# Side-chain swaps in a minibinder against a Desulfovibrio pyrophosphokinase

The target was 2-amino-4-hydroxy-6-hydroxymethyldihydropteridine pyrophosphokinase from Desulfovibrio.

Target sequence: MNSTKNIQAYVCLGSNADNAAYKISQARSCLDLLPDIRLAAASPVYLTEPQGFTEQPWFLNQVVALAPGADWNARRLLDTLSSMELALGRTRNPETDVLRYGPRSIDADLLLYGMEHSDDANCRLPHPRMLQRAFVLIPLLDLAPEICIEGQPARCWLEQLAYQLEGNKIFQ

Starting binder sequence: RLSEEERERLKEQYYRELEELREEAKKQGRSEMSEEEKSALKEELRDLLRFLFRYVDDITEVFDFAVKFFF

This is the structural model for those sequences.
Amino acid sequence: MNSTKNIQAYVCLGSNADNAAYKISQARSCLDLLPDIRLAAASPVYLTEPQGFTEQPWFLNQVVALAPGADWNARRLLDTLSSMELALGRTRNPETDVLRYGPRSIDADLLLYGMEHSDDANCRLPHPRMLQRAFVLIPLLDLAPEICIEGQPARCWLEQLAYQLEGNKIFQ
Amino acid sequence: RLSEEERERLKEQYYRELEELREEAKKQGRSEMSEEEKSALKEELRDLLRFLFRYVDDITEVFDFAVKFFF
């Protein structure tokens, strides 16, 4: 019986910082450091239109697949992602070596943990807004074209959205 | 399943061990470590994480160290 060895978790990485590509690369490296969980795949990186604020820079987004070992669970992974976001958002004063928490420079959103469904306010699964976000569904489908979420193929959810894809650019 | 006092003692041990690794990395200089030396320190950090994940919920300082030193 190897059911726990086939669980995949999906995380969406995002940044619109000046060094967004580097921040996303650092996030992948942090995930690869973790014990007993494997970075199984990464989607292409997409350039994506900001939601809500029209004057912020465009984002880079990438979805990664993780294969957690038996000692992992959705809550631990969520907490780990929060720690990673904080660390990657820190600014160090070179004269004092003092750490400061600056504006968030990376988002790392837990999308799915296997087929788990959770209404826990601190760990909602599937991610509550993923089905309205082309910048999540497009790269997710690169990794898992047959994945079903909330009883429908993810491709069906994507087809219901108003978006445009031009090369690696996602407009929504 | 540990008492709160035992959890705090292990957290203090964890931070002490992490600080020792941080000081070792500063002494060696990031750009002068060989890839073998970097890999060995990464494995020490993985072993620390594997042990402490049972007791520590916040690993921000581990990532801060890793980003500054390795990534």

All structures and binding changes described here were computed by a model that scored predicted interfaces, and none was measured.

## The binder's second helix

The first design swapped F to L at position 51, where the binder's phenylalanine had no lasting contact with the target. The calculation favored the swap, and this design became the current lead. L51 also stayed off the target, but binder T60 gained a hydrogen bond to target S83 and binder F71 met target L33, while some second-helix contacts with that leucine lapsed. Any benefit was probably indirect, perhaps through the way the binder's helices settled together.

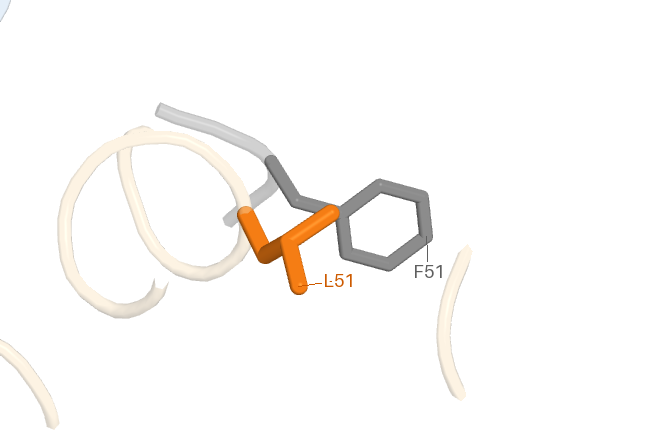
F to L at position 51, with the old side chain gray and the new one orange; target residues, blue in the close-ups, are too distant to appear here. Dashes in these pictures mark polar contacts in a single prediction; the text counts only contacts that most of the models share.

The next swap, D to P at position 47, replaced another residue that had no regular partner on the target. Predicted affinity fell sharply. P47 made no steady contact either, and binder R50 lost its salt bridge to target D36. Proline lacks the backbone hydrogen that a helix needs, so it likely distorted this binding segment.

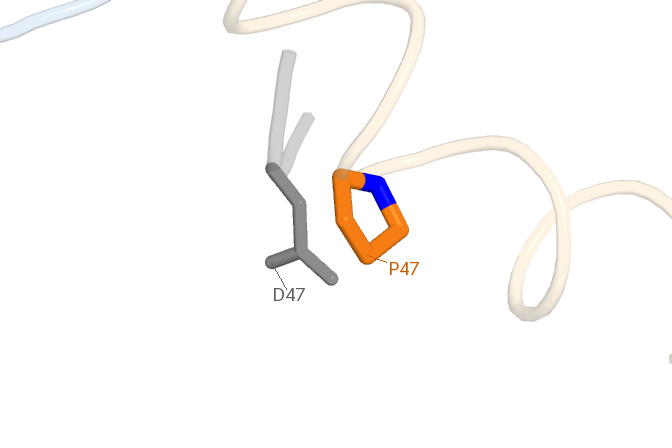
D to P at position 47, with the old binder overlaid on the new pose and no target residue close enough to draw.

In the current lead, binder R46 donated a hydrogen bond to the backbone of target D32 and lay against target L33 and P35. The swap of R to E at position 46 was strongly disfavored by the calculation, which could not place the binder reliably. Glutamate cannot donate that bond, and its negative charge may have been repelled by target D32 and D36.

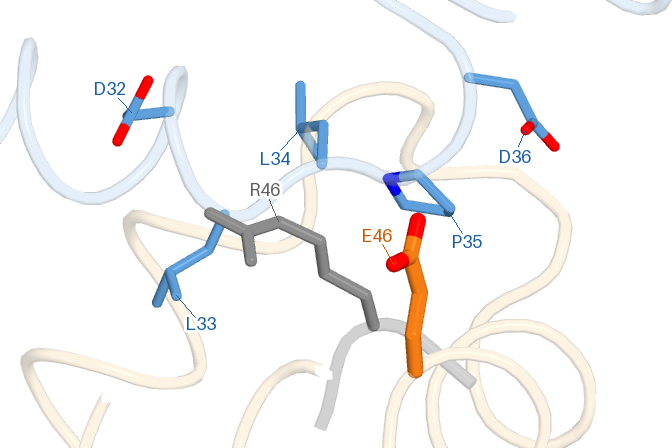
R to E at position 46, overlaid on the earlier design's pose beside target D32, L33, L34, P35 and D36.

R to H at position 46 replaced the same arginine, which had reached target D32, L33 and P35. This design was inferior by the score. H46 touched only target L33, the pose shifted, and the salt bridge from binder R50 to target D36 disappeared. Histidine can donate hydrogen bonds, but it was probably too short to make this one.

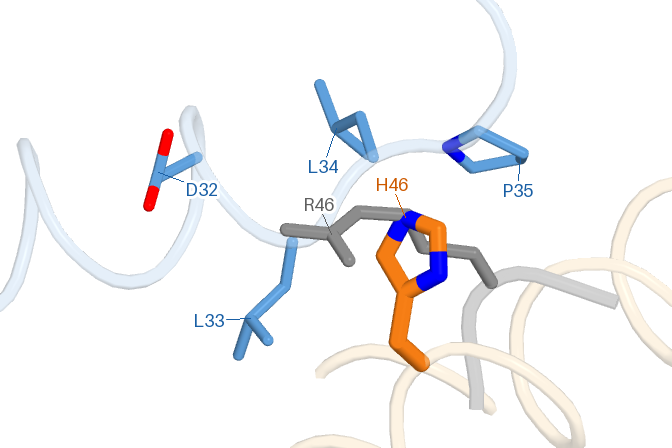
R to H at position 46, with target D32, L33, L34 and P35.

## The third helix near target S83

Binder I59 only grazed target S83 before the swap of I to P at position 59. Predicted affinity fell. P59 sat more firmly against that serine, but the pose moved, and binder K42 and L45 came away from target L33. The proline ring may have altered the early part of the third helix enough to reposition the binder.

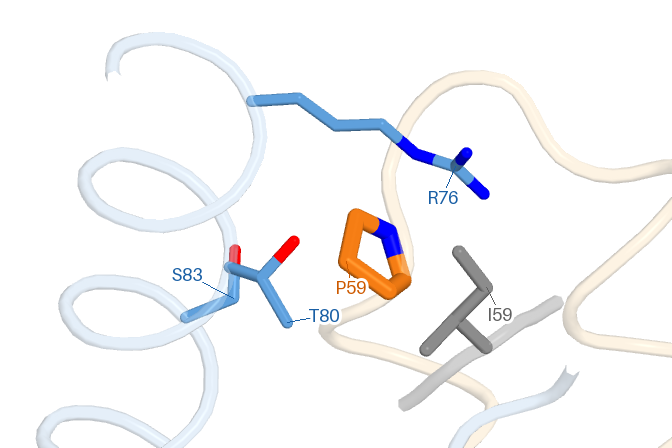
I to P at position 59, with target R76, T80 and S83.

## The second helix and target residues 32 to 36

R to I at position 46 exchanged the arginine that met target D32, L33 and P35 for a branched hydrocarbon. The design was far inferior by the score. I46 retained the contact with target L33 but had no means of hydrogen bonding to the D32 backbone. Together with glutamate and histidine, it suggested that this position needed both length and a donor at its tip.

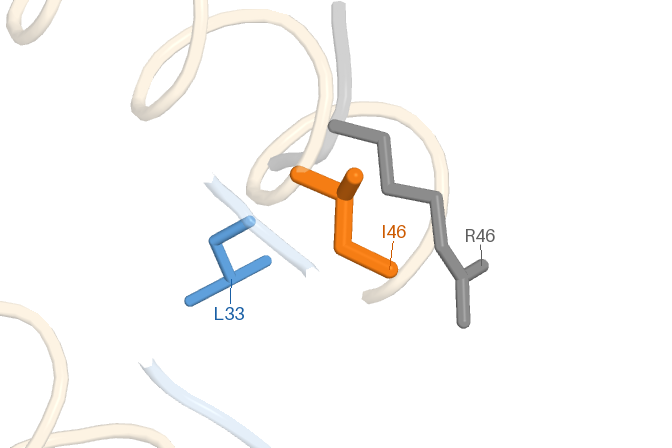
R to I at position 46 beside target L33, with the old binder overlaid on the new pose.

Another design swapped A to G at position 40, where the alanine made no sustained target contact. The calculation disfavored it. G40 likewise had no partner, yet binder K42 and L45 left target L33, and binder L49 left target P35. Glycine's flexible backbone may have loosened the helix carrying those residues.

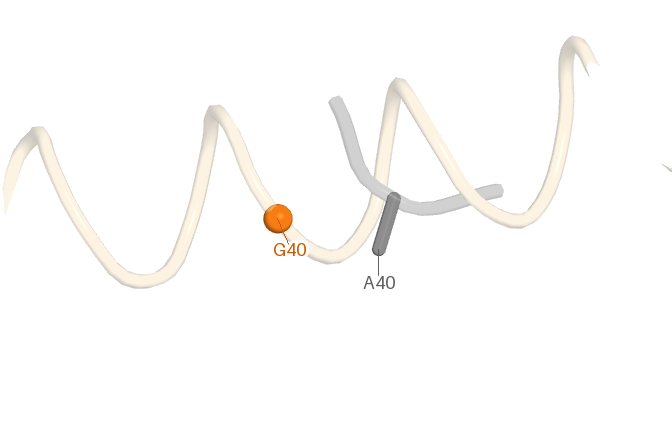
A to G at position 40, with the old binder overlaid on the new pose and no target residue in drawing range.

Binder L45 rested against target L33. With the swap of L to F at position 45, predicted affinity dropped. F45 still touched that leucine, and binder F53 added a contact with target P35, so the contacts did not explain the decline. The rigid ring may simply have fitted less well.

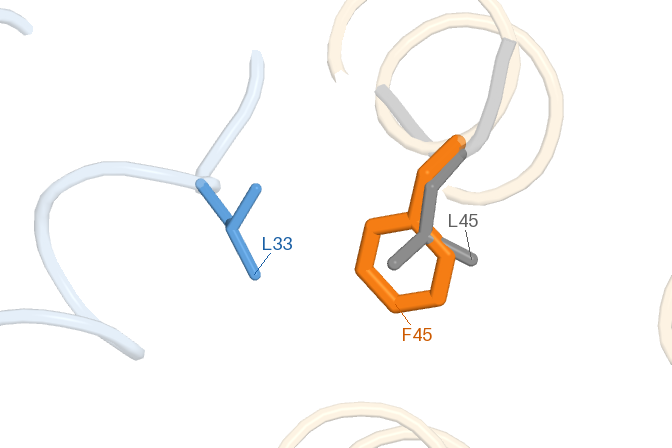
L to F at position 45, with target L33.

K to F at position 42 replaced a lysine that also lay along target L33. The result was inferior by the score. F42 reached both target S29 and L33, but the binder adopted a different pose. A flexible lysine can offer its carbon chain to a leucine while leaving its charge in water, an arrangement the aromatic ring could not reproduce and one that may have suited this spot.

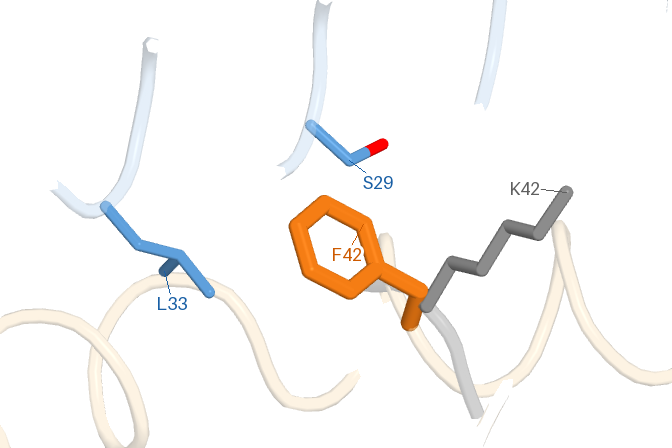
K to F at position 42 near target S29 and L33, with the old binder overlaid on the new pose.

Binder R50 leaned on target P35 and formed a salt bridge with target D36. The swap of R to Q at position 50 was disfavored by the calculation. Q50 merely brushed target L33, L34 and P35. Binder R54 took up a bridge to target D36, but this apparently did not compensate for a shorter, neutral residue at position 50 and the loss of neighboring hydrophobic contacts.

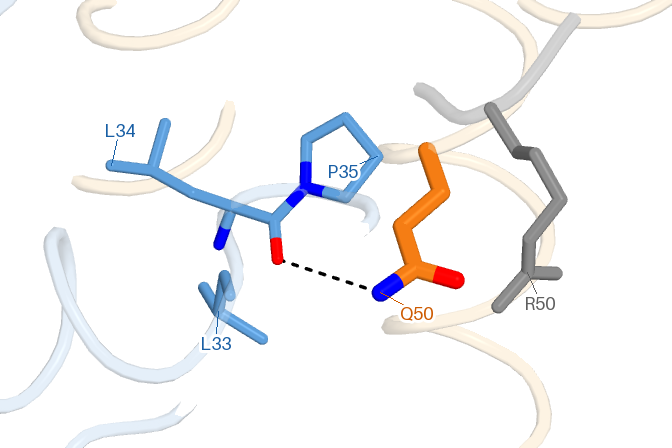
R to Q at position 50 near target L33, L34 and P35, with the old binder overlaid on the new pose.

## The third helix and the target's hydrophobic surface

F to M at position 63 changed a ring nestled among target C30, L34, T80, S83 and M84. Predicted affinity was essentially unchanged, and the current lead was retained. M63 touched only target S83 and M84, while binder R46 gained a hydrogen bond to the backbone of target L33 and binder D64 approached target R90. Methionine's hydrophobic character, along with those adjustments, may have offset its narrower coverage.

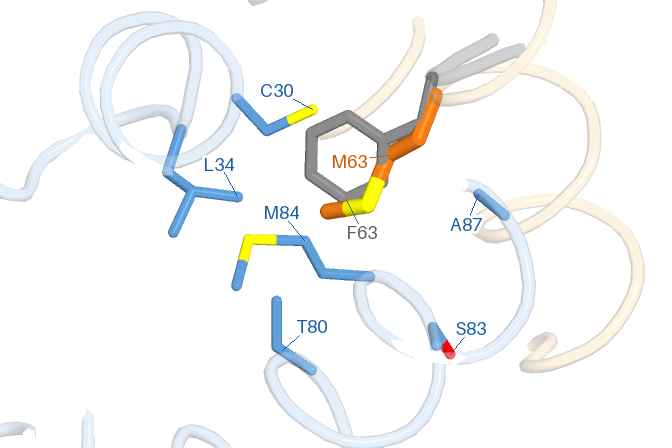
F to M at position 63, with target C30, L34, T80, S83, M84 and A87.

Binder A66 was in only faint contact with target L33. The swap of A to L at position 66 proved far inferior by the score, and no dependable binding pose emerged. Without one, the cause remained uncertain, but the larger side chain may have crowded target L33 or the binder's own helices.

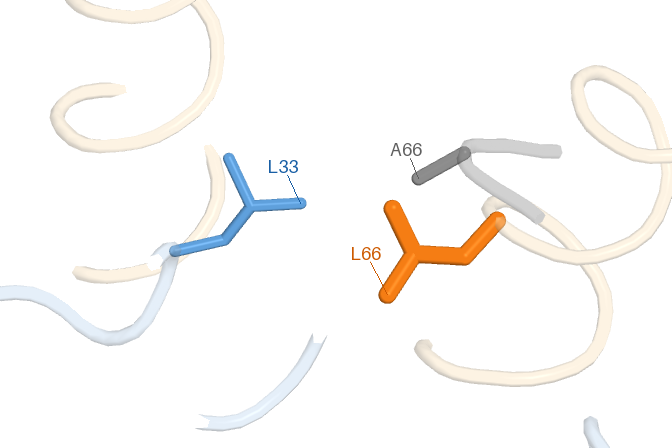
A to L at position 66, overlaid on the earlier design's pose beside target L33.

## The second helix along target L33 and P35

R to H at position 50 replaced the arginine that contacted target P35 and paired with target D36. Predicted affinity fell. H50 kept the proline contact and hydrogen bonded to the backbone of target L33, but it formed no salt bridge. Like glutamine, histidine is shorter and largely neutral, which suggested that arginine's reach and charge mattered here.

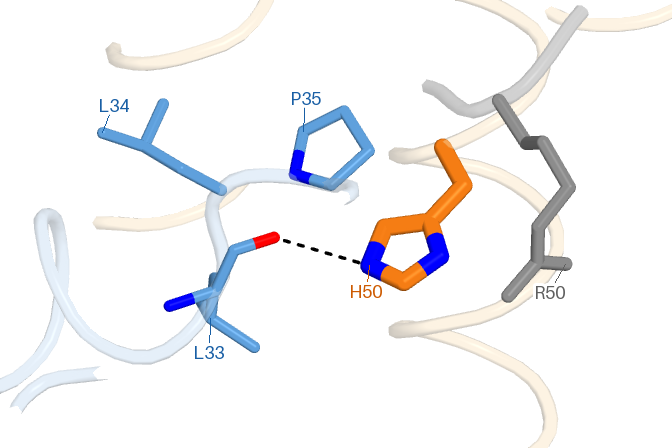
R to H at position 50 near target L33, L34 and P35, with the old binder overlaid on the new pose.

L to M at position 45 put an unbranched chain in place of the leucine adjoining target L33. The calculation disfavored this design. M45 held no consistent target contact, and binder L49 moved from target P35 to L33. Since phenylalanine had also fared worse, leucine's particular shape seemed to count for more than hydrophobicity alone.

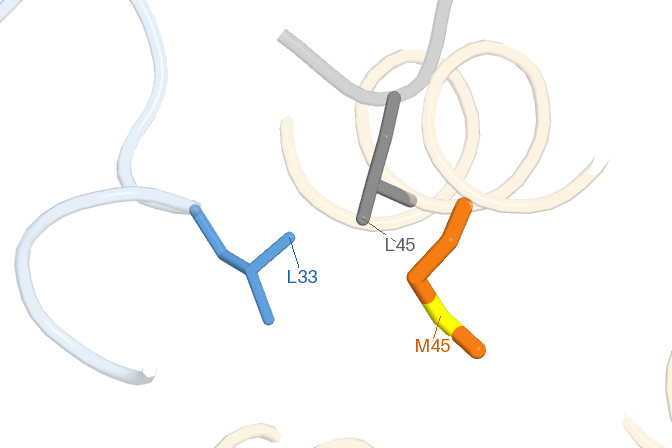
L to M at position 45, with target L33.

The same leucine, in contact with target L33, was swapped again with L to P at position 45. The design was inferior by the score. P45 did not engage the target, and neighboring binder R46 lost its hydrogen bond to the target D32 backbone. Proline probably both removed a well-fitting side chain and disturbed the helix.

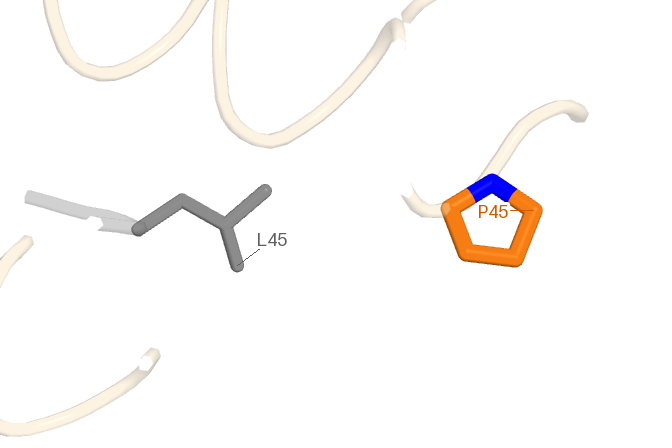
L to P at position 45, with the old binder overlaid on the new pose and no target residue near enough to show.

## The face of the third helix

Binder V67 touched target L88, and the next swap was V to I at position 67. Predicted affinity rose substantially, making this design the current lead, with L51 carried along. I67 kept the contact with target L88 and extended to target C30 and A87. Binder D64 also gained a salt bridge to target R90, and binder F71 met target Y22 while leaving L33. Isoleucine's extra carbon likely filled a hydrophobic gap while preserving valine's branching.

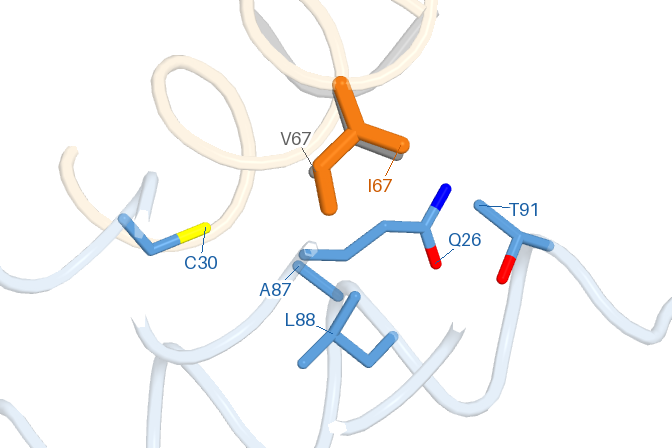
V to I at position 67, with target Q26, C30, A87, L88 and T91.

F to Q at position 70 replaced a phenylalanine that had no persistent target contact. The calculation strongly disfavored the swap. Q70 hydrogen bonded to the backbone of target Q26 and lay against target Q26 and S29, but binder F71 lost target S29, and binder V56 lost its backbone hydrogen bond to target S83. The phenylalanine may have supported the binder's own core, a role that new polar contacts could not replace.

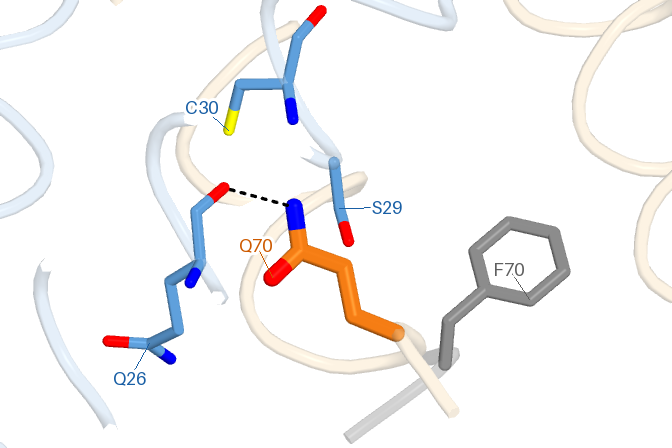
F to Q at position 70, with target Q26, S29 and C30.

I to P at position 59 was then made in the current lead, where the isoleucine still only skimmed target S83. Predicted affinity fell steeply. P59 contacted target T80 and S83, but binder K42, R46 and L49 lost interactions with target L33, D32 and P35, respectively. As before, a local gain came with losses along the second helix, consistent with proline changing how the helices met the target.

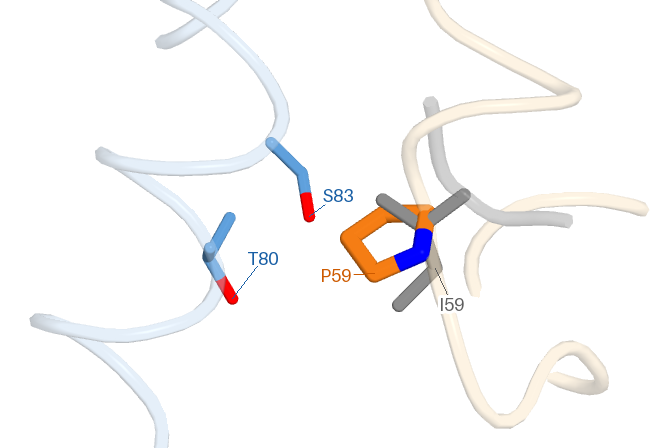
I to P at position 59, with target T80 and S83.

## The complex and the target's preferences

The best design overall combined F to L at position 51 with V to I at position 67. It was far superior to the start by the score, and its interface was predicted with confidence.

Final binder sequence: RLSEEERERLKEQYYRELEELREEAKKQGRSEMSEEEKSALKEELRDLLRLLFRYVDDITEVFDFAIKFFF

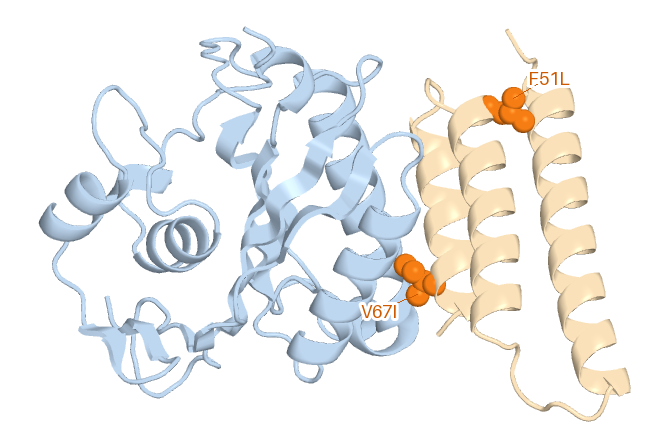
The final complex, with the target pale blue, the binder pale orange and the side chains that differ from the start as orange spheres.

On the third helix, the predictions favored hydrophobic side chains of matching size: isoleucine at binder position 67 against target C30, A87 and L88, and phenylalanine or methionine at 63 against target S83 and M84. Around them, binder T60 and the V56 backbone hydrogen bonded to target S83, binder D64 paired with target R90, and binder F71 covered target Y22, Q26 and S29, although none of these was swapped.

On the second helix, the predictions favored long, positively charged arginines at binder positions 46 and 50, which formed salt bridges with target D32 and D36 while lying against target P35. Lysine at 42 and leucine at 45 were preferred near target L33. Away from direct contact, leucine was preferred at binder position 51 and phenylalanine at 70.

The predictions argued against proline or glycine at the helical positions tried, shorter or acidic replacements for the arginines, aromatic rings at binder positions 42 and 45, and added bulk at 66. New contacts at a swapped residue were no assurance of higher predicted affinity when the rest of the interface moved.